The surface this binder covers is formed by two helices and the loops beside them, a largely nonpolar patch with a pair of aspartates on one helix. It belongs to a CobE/GbiG C-terminal domain-containing protein from Rhodococcus, and the binder is a nanobody (VHH). Every structure and binding effect described here is inferred by computation, and none has been observed experimentally.

Target sequence: MTDRVVAGVGASSNAPIDGIVDAILAVVGADRTLVSVATIDTKADVLAPVAAALGVSSTSWTAEQLNRVSVPNPSARVRRETGTASVAEAAATLGSGGGRVVTPKTNIGAVSIALACAVD

Starting nanobody: QVQLQESGGGLVQAGGSLRLSCTASGRDLKLWPMGWFRQAPGKEREFVATVVYKGLKTDYADSVKGRFTISRDNAKNTVYLQMNSLKPEDTAVYYCAAGNSVDTRTPSGMDYWGQGTQVTVSS

The two are predicted to dock like this:
């Protein structure tokens, strides 16, 4: 049984779409099943083509929603820029239906990816 | 301008095989879902198969599952449909399509279409 995961995505506004797609694939790896991607609402239009390329659904969340989620790896810089301490980990948690972060925030270039287990 | 060009259609006996190709030009569609739809005379265009980036996911209509295989070669901007165990009911014009959307089973999810290639399966 392969873990079903949601990828939370934090990216700078200049990150190319193919870079985001490839970062998600690198973090998910061969042993997990990606079921959706999630990010902060201000990046929803960046994430839509990412979701299409990966063949999964997407969700977006406000900074207020993301702030209500406890994350393993908070960042003062990310809080300053977004209003929430971690976009990747919080979005993965919310997008998974409250699942546990199983891969903490991993930075690949200008992209941050975290994985949370999907809650059925 | 974006063009999708199908090839590989033709006449084949029931039980036979054909391989369709669709080459994209005019835009880099490597990240876009691509797929095949078909239209028999007097019927609406129906979904056949779709494949996403790097072949990570494929999807098939129930009527072709197990007989048809979709694949893609991103370096050549080409998607393929291997059609085996063909039946007279597979007779249709086959259209290549591409759309930057997760809604790949309906024509409305597709932004670009080829002109179609005829497949005719004789009994």
């Amino acid at each position: 049984m392969t873990d079903r995961v949601v990828a939370g995505v934090g990216a700078s506004s200049n990150a190319p779409i193919d870079g985001i797609v490839d970062a998600i694939l690198a973090v998910v790896g061969a042993d997990r099943t990606l079921v959706s991607v999630a990010t902060i609402d201000t990046k929803a239009d960046v994430l839509a083509p990412v979701a299409a390329a990966l063949g999964v659904s997407s969700t977006s969340w406000t900074a207020e929603q993301l702030n209500r989620v406890s994350v393993p790896n908070p960042s003062a810089r990310v809080r300053r820029e977004t209003g929430t301490a971690s976009v990747a980990e919080a979005a993965a948690t919310l997008g998974s239906g409250g699942g546990r972060v199983v891969t903490p925030k991993t930075n690949i270039g200008a992209v941050s990816i975290a994985l949370a287990c999907a809650v059925d | 301008q974006v063009q999708l060009q199908e090839s590989g259609g033709g006449l084949v006996q029931a039980g036979g095989s054909l391989r369709l190709s669709c080459t994209a030009s005019g835009r880099d569609l490597k990240l876009w879902p691509m797929g095949w739809f078909r239209q028999a005379p007097g019927k609406e265009r129906e979904f056949v198969a779709t494949v996403v980036y790097k072949g990570l996911k494929t999807d098939y209509a129930d009527s072709v599952k197990g007989r048809f295989t979709i694949s893609r070669d991103n370096a050549k901007n080409t998607v393929y449909l291997q059609m085996n165990s063909l039946k007279p009911e597979d007779t249709a014009v086959y259209y290549c399509a591409a759309g930057n959307s997760v809604d790949t089973r309906t024509p409305s999810g597709m932004d670009y279409w080829g002109q179609g290639t005829q497949v005719t399966v004789s009994s």

Numbering runs sequentially along each chain, without an antibody scheme. Swaps are always in the nanobody, and each variant is built from and compared with the incumbent, the best design so far.

## Variant 1: positions 31 and 101

What do two aromatic rings, p.Leu31Tyr and p.Ser101Phe, bring? Leu31 in CDR1 rests against target Ile17, Asp18 and Ala53, while Ser101 in CDR3 only grazes target Ala52.

Result: The variant is a much poorer predicted binder, with no dependable placement on the target. Either ring may be too bulky where the loops meet the helices. The starting design remains the incumbent.

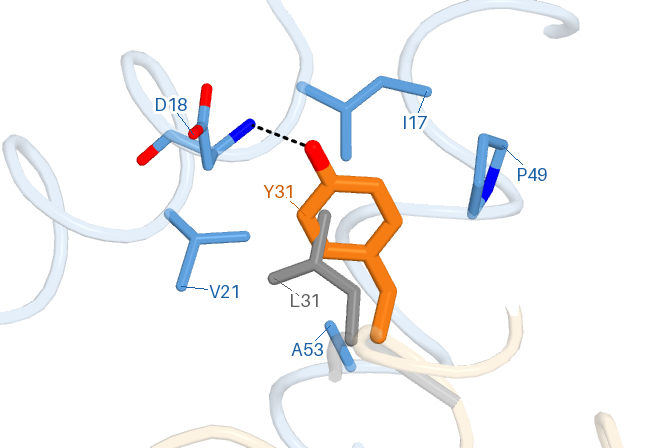
The p.Leu31Tyr swap near target Ile17, Asp18 and Ala53, with the old side chain gray, the new one orange and target residues blue. Each close-up shows one of several predicted models, with close polar atoms joined by dashes; some don't hold up in repeat predictions, and the text doesn't count them.

## Variant 2: positions 53 and 101

How do p.Tyr53Arg and p.Ser101Ala fare? Tyr53 in CDR2 lies against target Val21 and Ala53, hydrogen-bonds to Asp22, and shares a backbone-to-backbone hydrogen bond with Ala53. Ser101 brushes target Ala52.

Result: This pair makes a far poorer predicted binder and is dropped. Its position on the target is uncertain. Arginine could in principle pair with Asp22, but probably replaces the ring's packing badly.

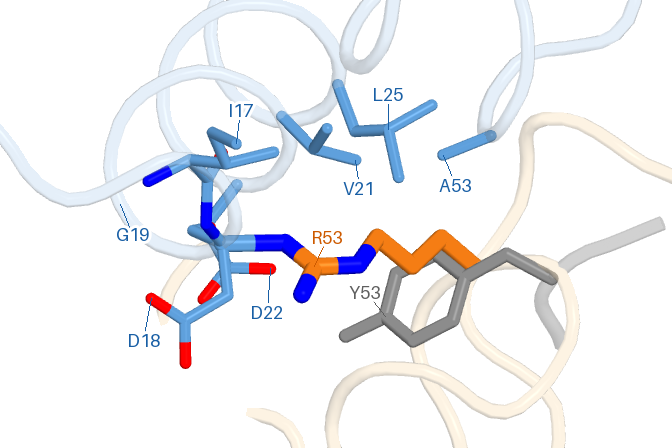
The p.Tyr53Arg swap among target Asp18, Val21, Asp22 and Ala53.

## Variant 3: positions 53 and 101 again

What if p.Tyr53Leu accompanies p.Ser101Ala instead? Leucine offers a purely nonpolar side chain where Tyr53 touches target Val21, Asp22 and Ala53; Ser101 again gives up its light touch on Ala52.

Result: Again a much poorer predicted binder emerges, without a convincing pose. Leucine cannot hydrogen-bond to Asp22, which may matter, though the Ala101 shared with the previous variant could account for both outcomes.

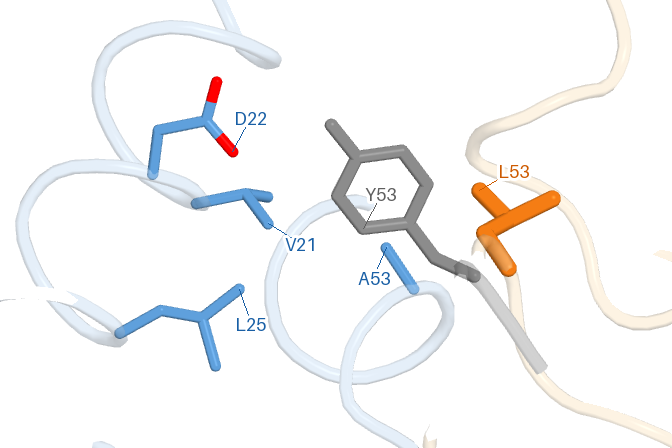
The p.Tyr53Leu swap by target Val21, Asp22, Leu25 and Ala53, overlaid on the earlier design's pose.

## Variant 4: positions 57 and 101

What follows from p.Lys57Asp with p.Ser101Gly? Lys57 in CDR2 leans on target Gly55 and hydrogen-bonds to its backbone. Ser101 sits at the fringe of target Ala52.

Result: The incumbent stays, as this is a far poorer predicted binder with no clear docking position. Aspartate is short and lacks lysine's hydrogen-bond donor, and glycine may loosen CDR3; either could be responsible.

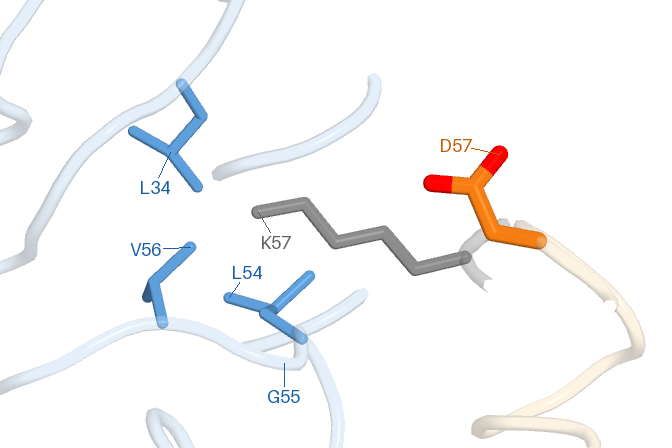
The p.Lys57Asp swap beside target Leu54, Gly55 and Val56.

## Variant 5: positions 54 and 109

What about p.Lys54Leu and p.Gly109Ala? Lys54 in CDR2 just reaches target Asp22, and Gly109 in CDR3 makes no lasting contact.

Result: A much poorer predicted binder results, and it cannot be placed reliably. The old contacts do little to explain this. Losing a positive charge near Asp22, or restricting the CDR3 backbone, are possibilities.

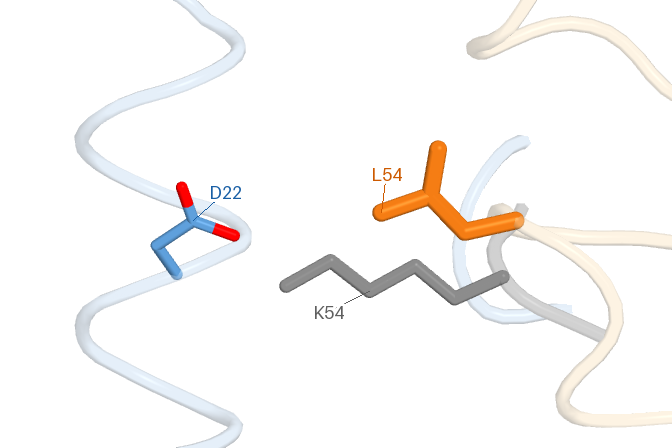
The p.Lys54Leu swap near target Asp22, overlaid on the earlier design's pose.

## Variant 6: positions 56 and 57

How does CDR2 take p.Leu56Trp and p.Lys57His? Leu56 meets target Leu25, and Lys57 touches target Gly55 and bonds to its backbone.

Result: These swaps give a far poorer predicted binder, lacking a trustworthy pose, and neither is kept. Tryptophan may be too wide, or histidine too short to reach Gly55.

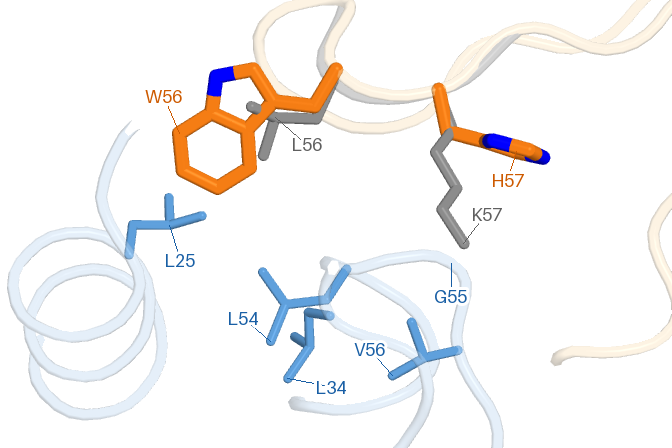
The p.Leu56Trp and p.Lys57His swaps near target Leu25, Leu34 and Gly55, overlaid on the earlier design's pose.

## Variant 7: positions 56 and 106

What comes of p.Leu56Tyr and p.Thr106Leu? Leu56 contacts only target Leu25, and Thr106 in CDR3 has no regular partner on the target.

Result: The variant is a better predicted binder and becomes the incumbent, carrying both swaps forward. Tyr56 keeps the Leu25 contact, extends to target Leu34 and hydrogen-bonds to that residue's backbone. Nanobody Lys54 also gains a salt bridge with target Asp22. Leu106 stays out of steady contact, so the likelier contributor is tyrosine, whose ring suits leucines and whose hydroxyl suits an exposed loop backbone, although neither swap is tested alone.

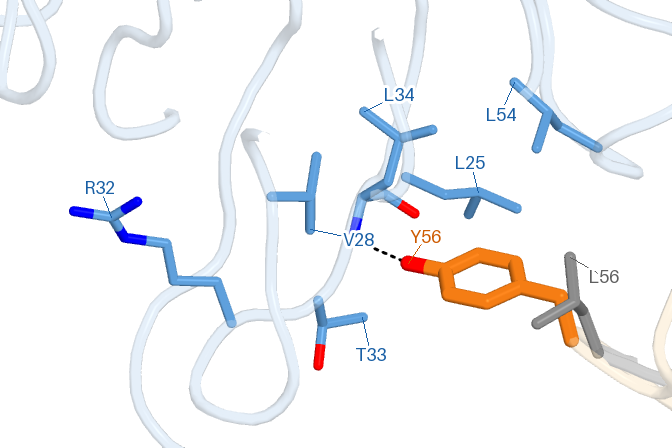
The p.Leu56Tyr swap with target Leu25, Val28, Arg32 and Leu34.

## Variant 8: positions 56 and 100

What is the effect of p.Tyr56Asn with p.Asn100Tyr? Tyr56 spans target Leu25 and Leu34 and bonds to the Leu34 backbone. Asn100 in CDR3 skims target Pro49 and Ala52.

Result: This is a much poorer predicted binder, so the incumbent holds. Tyr100 covers target Pro49, Ala52 and Ala53 and hydrogen-bonds to the Pro49 backbone, but Asn56 retains only Leu25. Nanobody Tyr53 loses its backbone bond to target Ala53, and nanobody Val102 loses target Ala51. The new contacts apparently cannot repay these losses.

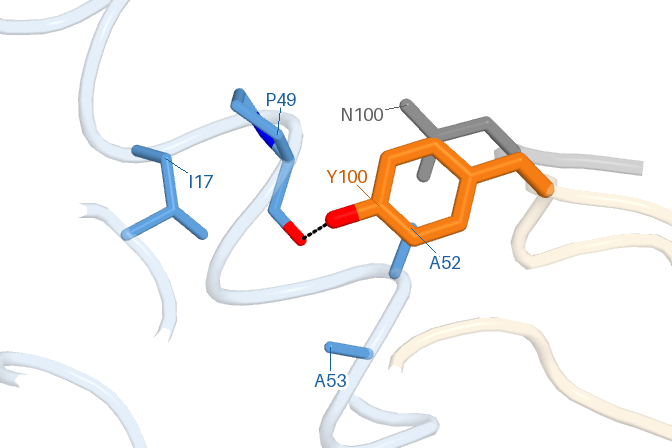
The p.Asn100Tyr swap by target Ile17, Pro49, Ala52 and Ala53.

## Variant 9: positions 53 and 56

Where do p.Tyr53Gly and p.Tyr56Lys lead? Tyr53 now touches target Val21, Leu25 and Ala53, with hydrogen bonds to Asp22 and Ala53. Tyr56 engages target Leu25 and Leu34.

Result: They lead to a far poorer predicted binder with no settled pose, and are discarded. Removing both rings probably strips away much of the cover for the target's nonpolar patch.

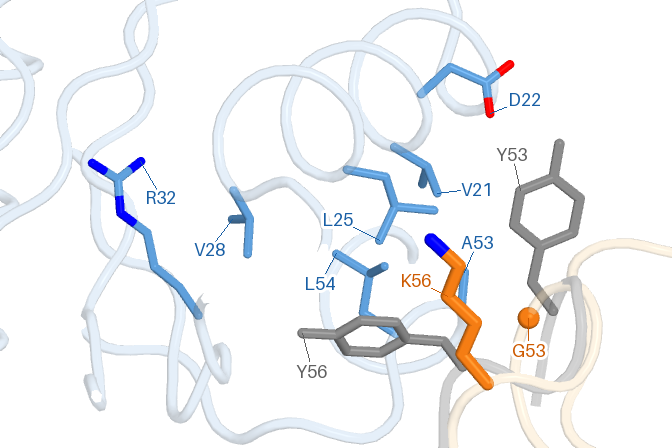
The p.Tyr53Gly and p.Tyr56Lys swaps near target Val21, Asp22 and Leu25, overlaid on the earlier design's pose.

## Variant 10: positions 102 and 107

How does CDR3 respond to p.Val102Pro and p.Pro107Leu? Val102 sits against target Ala51 and Ala52, while Pro107 has no consistent contact.

Result: A better predicted binder results, and both swaps pass into the new incumbent. Pro102 trades target Ala51 for Gly55 and Val56 while keeping Ala52. Its compact ring may fit the end of the helix and stiffen CDR3. Leu107 makes no steady contact, but removing that proline could also reshape the loop.

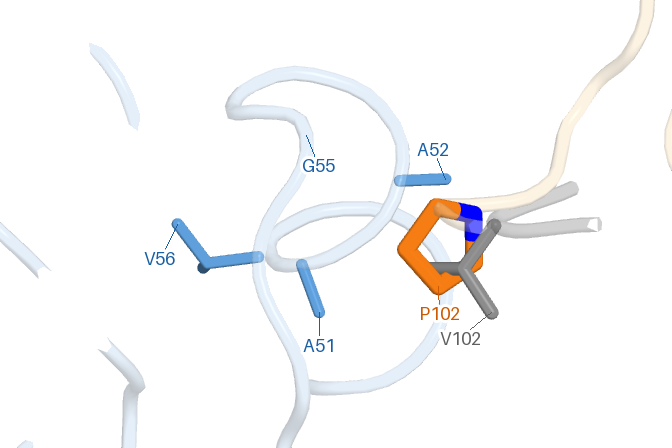
The p.Val102Pro swap against target Ala51, Ala52, Gly55 and Val56.

## Variant 11: positions 31 and 53

What do the conservative swaps p.Leu31Ile and p.Tyr53Phe do? Leu31 touches target Ile17, Asp18 and Ala53. Tyr53 contacts target Val21, Asp22, Leu25 and Ala53, hydrogen-bonding to Asp22 and Ala53.

Result: Small as the changes are, the variant is a much poorer predicted binder and is set aside. Ile31 keeps only Ile17, and Phe53 only Val21. The missing hydroxyl accounts for the lost Asp22 bond, while the lost backbone bond suggests a wider shift, to which isoleucine's different branching may contribute.

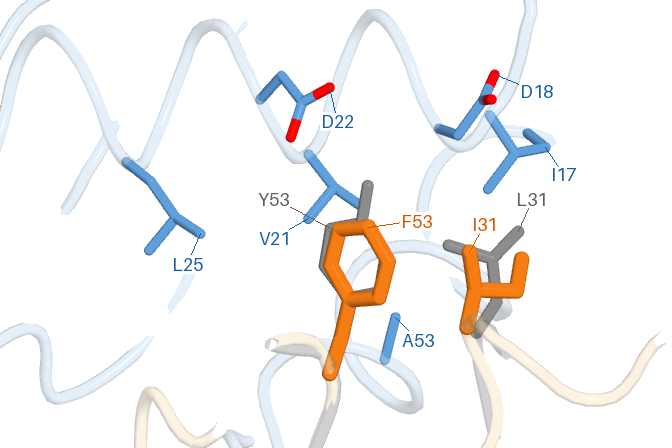
The p.Leu31Ile and p.Tyr53Phe swaps near target Ile17, Asp18, Val21, Asp22 and Ala53.

## Variant 12: positions 56 and 100 again

How does p.Tyr56Thr combine with p.Asn100Tyr? Tyr56 holds target Leu25 and Leu34, and Asn100 lightly touches target Pro49 and Ala52.

Result: The combination is a poorer predicted binder, leaving the incumbent in place. Thr56 reaches only Leu25. Tyr100 again bonds to Pro49 and covers Pro49, Ala52 and Ala53, while nanobody Leu31 loses target Ile17 and nanobody Tyr53 loses both its packing and its backbone bond with target Ala53. That bond disappears in both Tyr100 variants, hinting that the ring displaces its neighbours, though both also lack Tyr56.

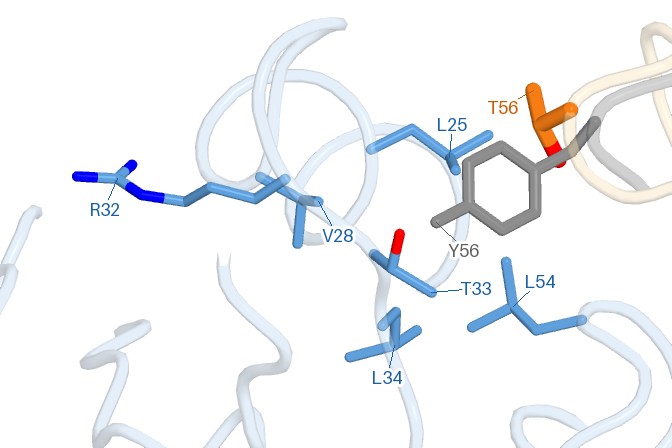
The p.Tyr56Thr swap near target Leu25, Val28 and Leu34.

## Variant 13: positions 56 and 102

What happens with two charges, p.Tyr56Glu and p.Pro102Lys? Tyr56 lies across target Leu25 and Leu34, and Pro102 against target Ala52, Gly55 and Val56.

Result: The charged variant is a far poorer predicted binder, with no credible pose, and goes no further. Both sites are mainly nonpolar, so burying charges there is probably costly.

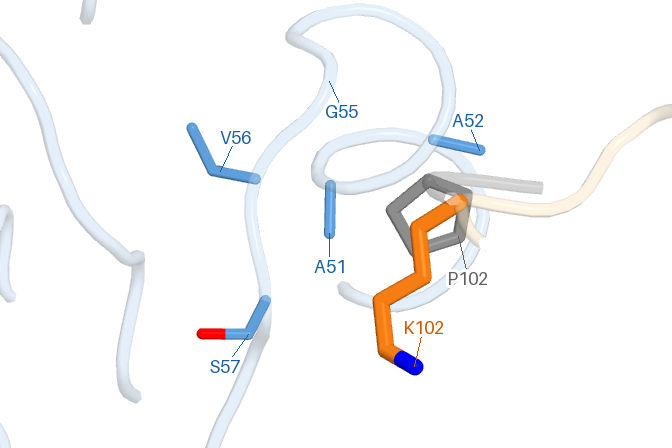
The p.Pro102Lys swap by target Ala52, Gly55 and Val56.

## Variant 14: positions 53 and 102

What of p.Tyr53Glu and p.Pro102Thr? Tyr53 covers target Val21 and Leu25 and bonds to Asp22 and Ala53. Pro102 meets target Ala52, Gly55 and Val56.

Result: The incumbent survives, since this is a much poorer predicted binder whose placement is unresolved. Glutamate likely repels Asp22, and threonine gives up proline's rigidity.

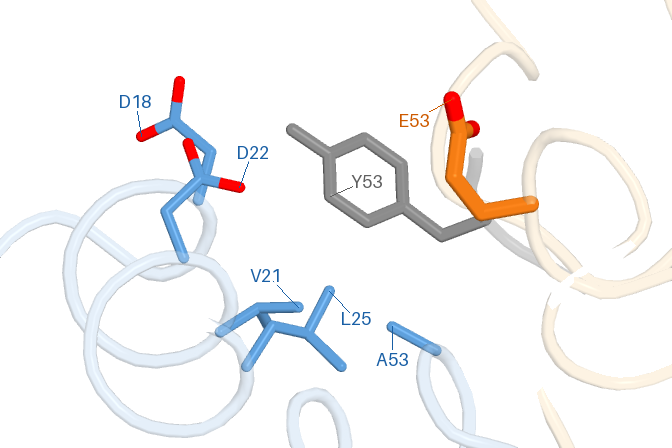
The p.Tyr53Glu swap near target Asp18, Val21 and Asp22, overlaid on the earlier design's pose.

## Variant 15: positions 56 and 101

How do the reversion p.Tyr56Leu and p.Ser101Asp perform? Tyr56 contacts target Leu25 and Leu34, including the Leu34 backbone, and Ser101 scarcely meets target Ala52.

Result: The pair yields a far poorer predicted binder without a reliable pose, and is not kept. Leu56 is compatible with a pose in the starting design, so suspicion falls on Asp101. The serine's faint contact does not explain this; it may help shape CDR3.

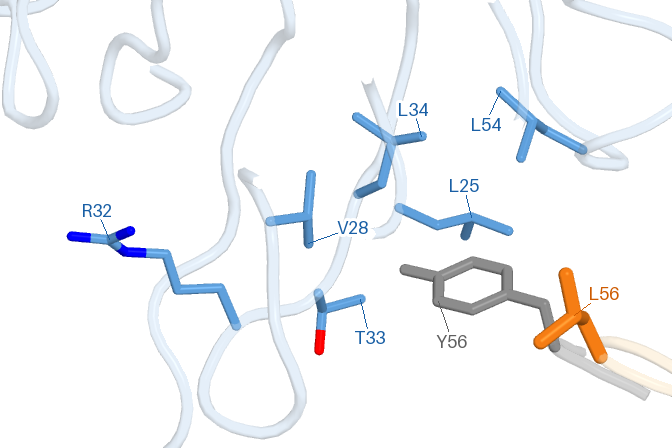
The p.Tyr56Leu swap near target Leu25, Val28 and Leu34.

## The final design

The best design is variant 10, carrying p.Leu56Tyr, p.Val102Pro, p.Thr106Leu and p.Pro107Leu. It is a far better predicted binder than the start, with moderate confidence in its modelled interface.

Final nanobody: QVQLQESGGGLVQAGGSLRLSCTASGRDLKLWPMGWFRQAPGKEREFVATVVYKGYKTDYADSVKGRFTISRDNAKNTVYLQMNSLKPEDTAVYYCAAGNSPDTRLLSGMDYWGQGTQVTVSS

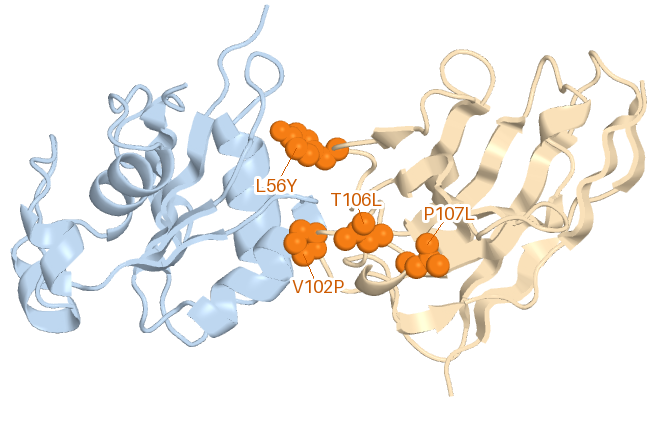
The whole final complex, with the target pale blue, the nanobody pale orange and side chains that differ from the start as orange spheres.

## What this target wants

The predictions favor two CDR2 tyrosines that combine ring packing with hydrogen bonding: Tyr53 over target Val21, Asp22, Leu25 and Ala53, and Tyr56 over target Leu25 and Leu34. Nanobody Lys30 and Lys54 pair with target Asp18 and Asp22, and Lys57 bonds to the target's Gly55 backbone. Modest nonpolar side chains complete the interface: Leu31 on target Ile17 and Ala53, Pro33 on Ala52, Val52 on Leu54, and Pro102 on Ala52, Gly55 and Val56.

The predictions disfavor replacing either tyrosine, placing charges on the nonpolar patch, and adding bulk at nanobody position 100. Ser101 also seems worth keeping, since every variant that changes it loses a dependable pose. Because all swaps come in pairs, each of these single-position preferences remains an inference.